The target is the Cupin 2 conserved barrel domain-containing protein.

Target sequence: MKKYSLQKMTRGWFIGDFSPACLKTKAAEAGVKLYKKGDYEEAHFHKVATEVTAIISGKAKVNGRRYGAGDILVIEPGECADFLALEDVRTVVIKIPGAPNDKFIKEGPGNAEHCNPHGGKRKPLPRRRL

Starting nanobody, numbered sequentially along its chain: EVQLAESGGGLVEPGGSLRLSCAASGRTFSIYDMGWGRQAPGKQRELVATINRRGYPNYVDSVKGRFTISRDNAKNTVYLQMNSLKPEDTAVYYCNAARGGSSPTDSNSWGQGTQVTVSS

Modelled complex:
Amino acid sequence: MKKYSLQKMTRGWFIGDFSPACLKTKAAEAGVKLYKKGDYEEAHFHKVATEVTAIISGKAKVNGRRYGAGDILVIEPGECADFLALEDVRTVVIKIPGAPNDKFIKEGPGNAEHCNPHGGKRKPLPRRRL
Amino acid sequence: EVQLAESGGGLVEPGGSLRLSCAASGRTFSIYDMGWGRQAPGKQRELVATINRRGYPNYVDSVKGRFTISRDNAKNTVYLQMNSLKPEDTAVYYCNAARGGSSPTDSNSWGQGTQVTVSS
């Protein structure tokens, strides 16, 4: 059994195809995110990865809707999401697969403003292999 | 998106010091985790120092104790103080900006780079 420290990881990411990592793999990326009240992540999407974000503590607004501790958000490829910390927030985030250069911010006239302006209702999932 | 301009590189003797600066523009600086990467000839670019939105730094082992990263949110600037420089520190140094919480494989903003050369 090997011990690692979250504080030594790049932005809290501890599994993935990067260094340092506790487990180097392309199959997934995993991290712990720490937010201060008022921290904001601009609307973005992934083309390949599904992102799963579990809120461990605190409250957040995502696509205009409020979420709190115990909530788990599944964000499909192509689905835009922002993130506003309404208080100090801790999350666990998993992305499957671990796709490089897969995070995009909507650009161009009007594109960013249309990215999940209505609270980001999840599309009905096609049957997906997990 | 965010635009980054590095300065402060140069030629220095082993054991010497340099201070790199990176000015950020185009987006709100305070939402970014900042960093310095370097790329030696024939090698991949590596992040050597990072500083998150709250000012907490992190370093790779090869520079720990010799390099200090800092940020000034009022001036939209990040610094790298490099002390006790060694020939193996010779590289192009790039300023890096990542959206807070982005994975290391996500798209990042990089500057044009500034050359640091450590030779006798």

All structures and binding outcomes here are computed predictions, not laboratory measurements.

Q: The binder's CDR3 residue Asn96 grazes target Arg11. Would Asn96Gln likely compromise the binder's hold?

A: Unlikely; the predicted hold stays about the same. Glutamine also only grazes Arg11. The starting design remains the template, the best design so far, on which each trial builds.

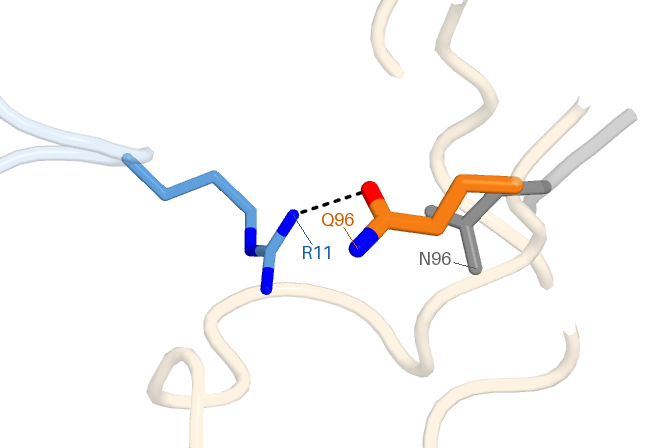
Asn96Gln beside target Arg11, with the old side chain gray, the new one orange and target residues blue. The close-ups each come from a single predicted structure, whose polar contacts are dashed; only those that persist from model to model count as bonds in the text.

Q: Gly100 in CDR3 just brushes target Glu41. Where does the Gly100Ile variant stand relative to the template?

A: Ahead in predicted binding, so it becomes the template. Isoleucine rests against target Tyr35 and makes a backbone hydrogen bond to target Lys103, while binder Ser107 gains a hydrogen bond to target Asn101. The hydrophobic side chain probably fills space that glycine leaves empty.

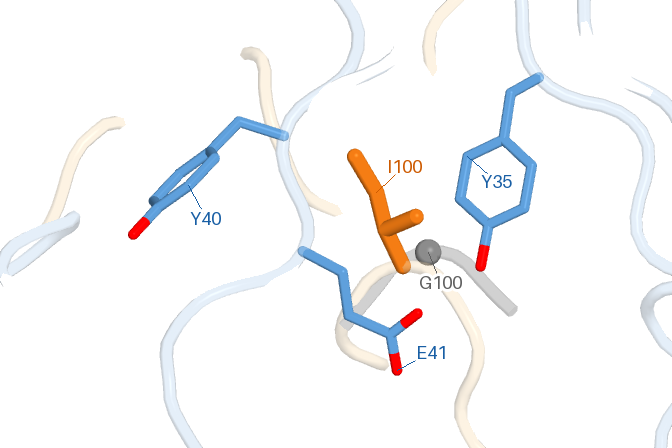
Gly100Ile with target Tyr35, Tyr40 and Glu41.

Q: Asp106 in CDR3 forms a salt bridge with target Lys95 and lies against target Lys103. Is it true that the Asp106Trp variant binds more poorly than the template?

A: Yes, as modelled. Tryptophan still touches Lys103 and hydrogen-bonds to its backbone, but the Lys95 bridge and binder Ser107's hydrogen bond disappear. These losses seem to outweigh a new bridge from binder Arg27 to target Glu107.

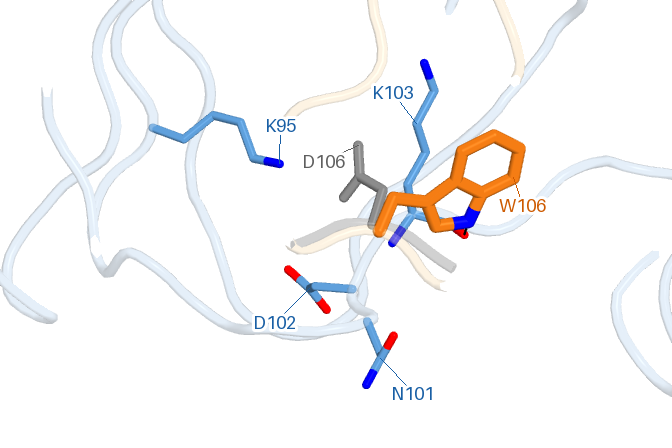
Asp106Trp with target Lys95, Asn101 and Lys103.

Q: Binder Ile100 contacts target Tyr35 and Lys103. What is the net effect of Ile100Arg?

A: A predicted loss in binding. Arginine keeps the Tyr35 contact and pairs with target Asp39, and binder Arg27 pairs with target Glu107. However, the backbone bond to Lys103 and binder Ser107's bond are lost, suggesting that the long, charged side chain unsettles the loop.

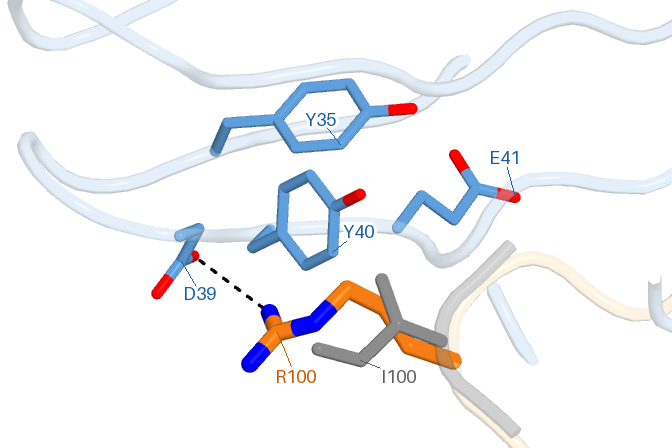
Ile100Arg with target Tyr35, Asp39 and Tyr40.

Q: In CDR1, Arg27 forms a salt bridge with target Glu42 and Asp33 touches target Arg11; in CDR3, Ile100 contacts target Tyr35 and Lys103. Do Arg27Leu, Asp33Asn and Ile100Val together bring about stronger binding?

A: No, predicted binding weakens sharply. The binder cannot be placed reliably, so there are no contacts to explain the drop, and no single substitution can be blamed.

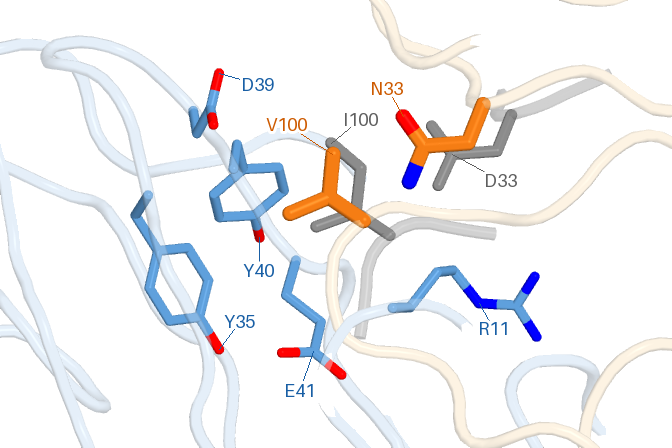
Ile100Val and Asp33Asn with target Arg11, Tyr35 and Tyr40.

Q: Arg99 in CDR3 forms a salt bridge with target Glu42 and leans on target Ile105. Would Arg99Tyr likely compromise the hold?

A: Yes, the hold is expected to loosen. Tyrosine lies against target Glu41 and Ile105, but its neutral ring cannot replace the salt bridge, which probably matters in this template.

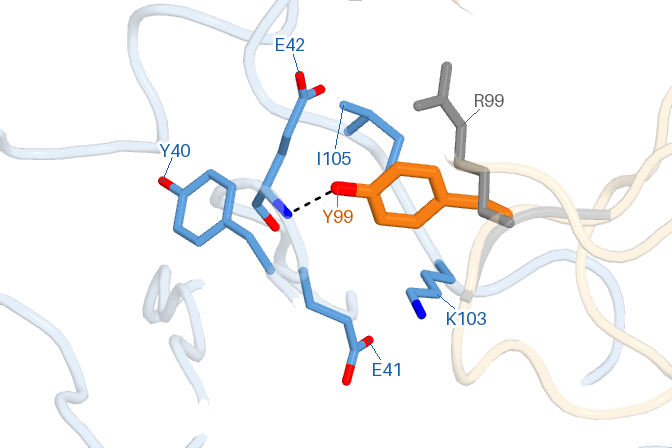
Arg99Tyr with target Glu41, Glu42 and Ile105.

Q: In CDR3, Ser102 and Ser103 contact target Arg11 and Trp13, Ser103 and Thr105 hydrogen-bond to target Glu29, and Thr105 also meets target Phe18, Pro100 and Asn101. Where does a variant combining Ser102Ile, Ser103Tyr and Thr105Asn stand?

A: Far behind the template in the prediction, with no dependable bound arrangement. Larger side chains may crowd this closely fitted stretch, though the trial cannot separate their effects.

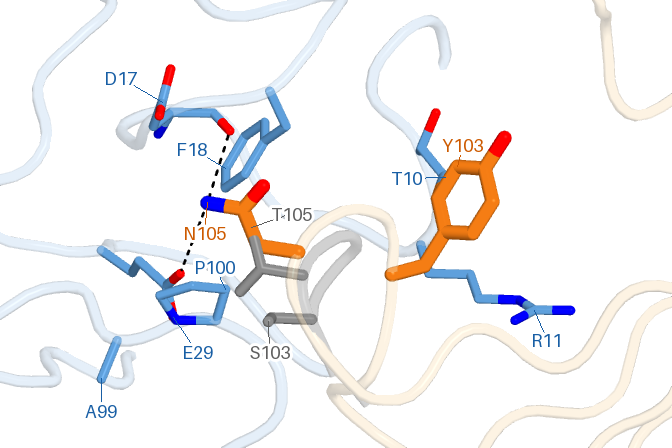
Thr105Asn and Ser103Tyr with target Arg11, Phe18, Glu29 and Pro100.

Q: Binder Arg27 pairs with target Glu42. Is it true, as a colleague thinks, that Arg27Gly weakens binding?

A: No, computed binding is comparable, and the template stays. Glycine makes no lasting target contact, so this salt bridge appears dispensable, perhaps because binder Arg99 also pairs with Glu42.

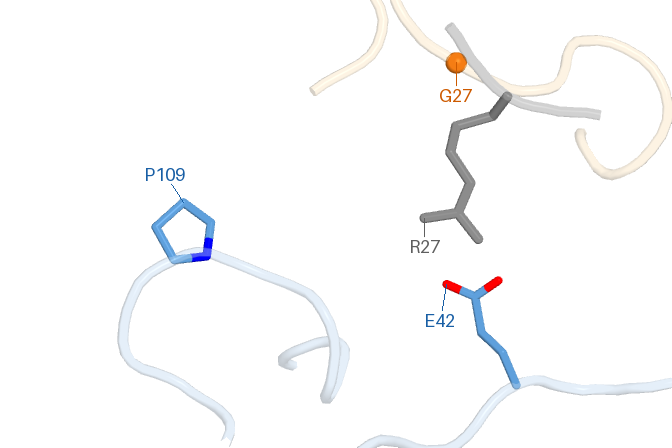
Arg27Gly with target Glu42 and Pro109.

Q: Binder Ser102 makes backbone hydrogen bonds to target Arg11 and Trp13. What is the net effect of Ser102Gly?

A: A net loss in modelled binding. Glycine keeps those bonds, but binder Ile100 loses its backbone bond to target Lys103. Added flexibility may leave the loop less firmly set.

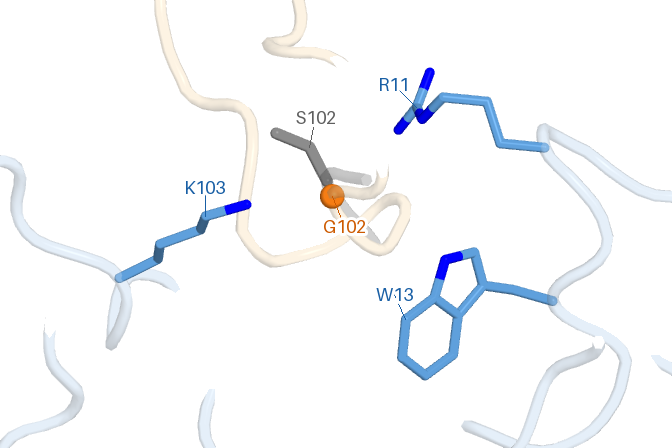
Ser102Gly with target Arg11, Trp13 and Lys103.

Q: Arg54 in CDR2 lies against target Lys36 and forms a salt bridge with target Asp39. Does Arg54His bring about stronger binding?

A: Yes, much stronger binding is predicted, and this variant becomes the template. Histidine keeps the Lys36 contact and hydrogen-bonds to Asp39. Being compact and mostly neutral, it plausibly satisfies the aspartate without placing a positive charge beside the lysine.

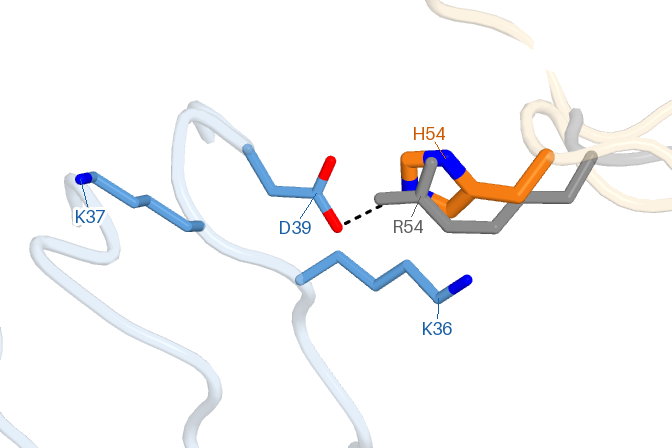
Arg54His with target Lys36, Lys37 and Asp39.

Q: Ile31 in CDR1 only skims target Glu42. Would Ile31Phe likely compromise the hold?

A: Yes, a looser hold is predicted. Phenylalanine finds no steady partner on the target here, and the contacts do not explain the decline.

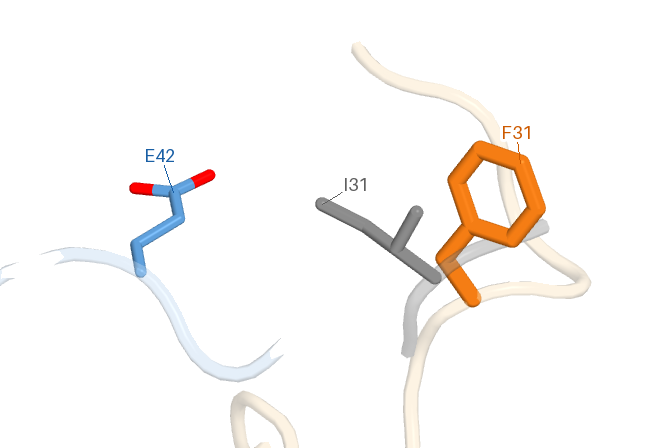
Ile31Phe with target Glu42.

Q: Binder Arg99 still pairs with target Glu42 and touches target Ile105. Where does the Arg99Pro variant stand?

A: Behind the template in computed binding. Proline keeps neither contact, and with nothing gained elsewhere, that loss is the likely cause.

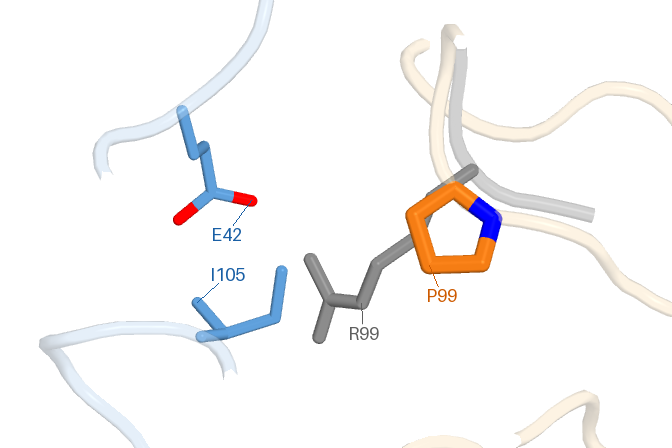
Arg99Pro with target Glu42 and Ile105.

Q: Binder His54 touches target Lys36 and hydrogen-bonds to target Asp39. Is it true that the His54Glu variant binds more poorly?

A: Yes, according to the prediction. Glutamate forms a salt bridge with Lys36 but gives up the Asp39 bond. Other contacts rearrange around target Arg11 and Trp13, and ones to target Gln7 and Ile105 are lost. With Lys36 and Asp39 both nearby, either charge at binder position 54 probably meets some repulsion.

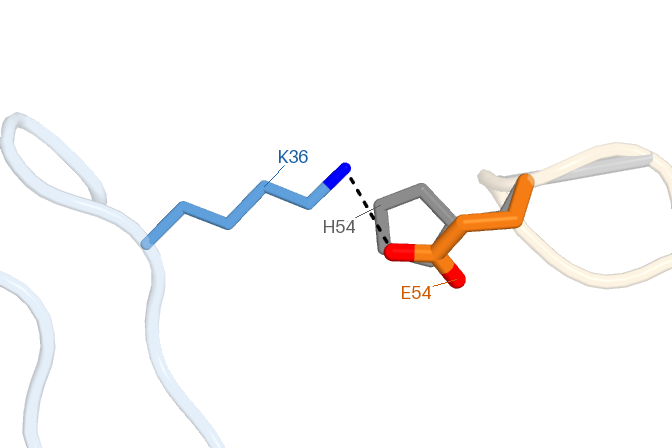
His54Glu with target Lys36, the old binder laid onto the new pose.

Q: Binder Thr105 hydrogen-bonds to target Glu29, rests on target Pro100 and bonds backbone to backbone with target Asn101. What is the net effect of Thr105Ser?

A: Essentially none on predicted binding, so the template stays. Serine keeps the hydrogen bonds and loses the Pro100 contact, suggesting that the hydroxyl matters more than the methyl group.

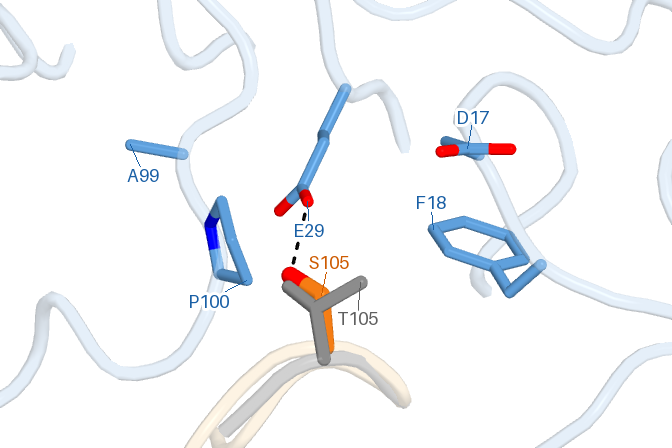
Thr105Ser with target Phe18, Glu29 and Pro100.

Q: In CDR3, Ser103 hydrogen-bonds to target Arg11 and Glu29 and touches target Trp13, Pro104 nestles against target Thr10, Trp13 and Phe18, and Ser107 now only grazes target Asn101. Do Ser103Tyr, Pro104Met and Ser107Leu together strengthen binding?

A: No, modelled binding weakens greatly. Tyrosine reaches further, to target Glu51, Val93 and Lys95; methionine keeps proline's partners and adds a backbone bond to Glu29; leucine hardly meets Asn101. The binder shifts, losing backbone bonds from its Gly101 to target Lys33 and its Ser102 to target Arg11. The added bulk probably displaces the loop, though no substitution is tested alone.

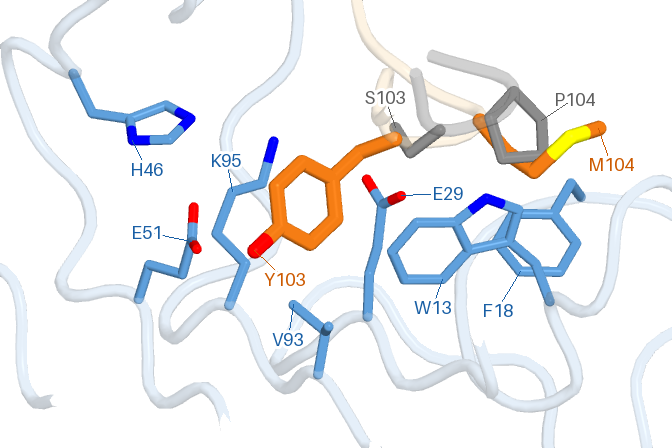
Ser103Tyr and Pro104Met with target Trp13, Phe18, Glu29 and Glu51.

Q: Binder Ile31 skims target Glu42, Arg53 in CDR2 forms a salt bridge with target Asp39, and binder Arg99 contacts target Glu42 and Ile105. Would Ile31Phe, Arg53Asn and Arg99Pro together likely compromise the hold?

A: Unlikely; the hold is predicted to tighten, and all three are carried forward. Phe31 now lies against target Tyr40, Asn53 hydrogen-bonds to Asp39, and Pro99 makes only glancing contacts. Binder Tyr32 and Gly101 gain hydrogen bonds to target Glu42 and Trp13 respectively, while some contacts lapse, including binder Ile100's with target Tyr35. Ile31Phe and Arg99Pro each fare worse alone, so the loops may be settling differently in combination. Arg53Asn is never tested alone and cannot take the credit.

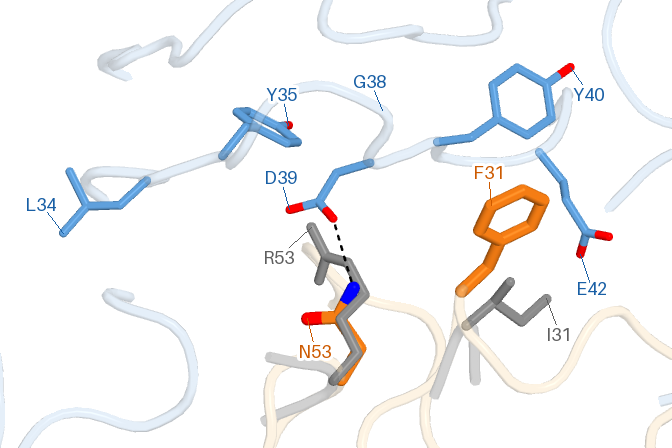
Arg53Asn and Ile31Phe with target Asp39, Tyr40 and Glu42.

The best design overall carries Ile31Phe, Arg53Asn, Arg54His, Arg99Pro and Gly100Ile. It is predicted to bind far better than the start, and its interface is confidently modelled.

Final sequence: EVQLAESGGGLVEPGGSLRLSCAASGRTFSFYDMGWGRQAPGKQRELVATINNHGYPNYVDSVKGRFTISRDNAKNTVYLQMNSLKPEDTAVYYCNAAPIGSSPTDSNSWGQGTQVTVSS

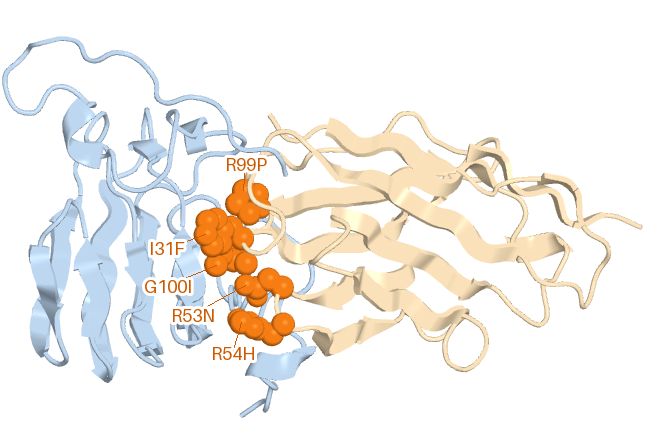
The whole final complex, with the target pale blue, the binder pale orange and side chains that differ from the start as orange spheres.

The predictions favor a binder anchored by CDR3 positions 100 to 106. Hydrophobic Ile100 sits against target Asp39 and Tyr40 in the final design, while Gly101 and Ser102 supply backbone bonds around target Arg11, Trp13 and Lys33. Small hydroxyl side chains at binder positions 103 and 105 suit target Glu29, Pro104 fits against target Trp13 and Phe18, and acidic Asp106 complements target Lys95.

In CDR2, the predictions favor neutral hydrogen-bonding side chains near target Lys36 and Asp39, above all His54. Binder Phe31 and Pro99 are favored only as a set with Asn53. The changes to avoid in the binder are a full charge at 54, arginine at 100, glycine at 102, tryptophan at 106, replacing Arg99 on its own, and several bulkier residues at once within 102 to 107.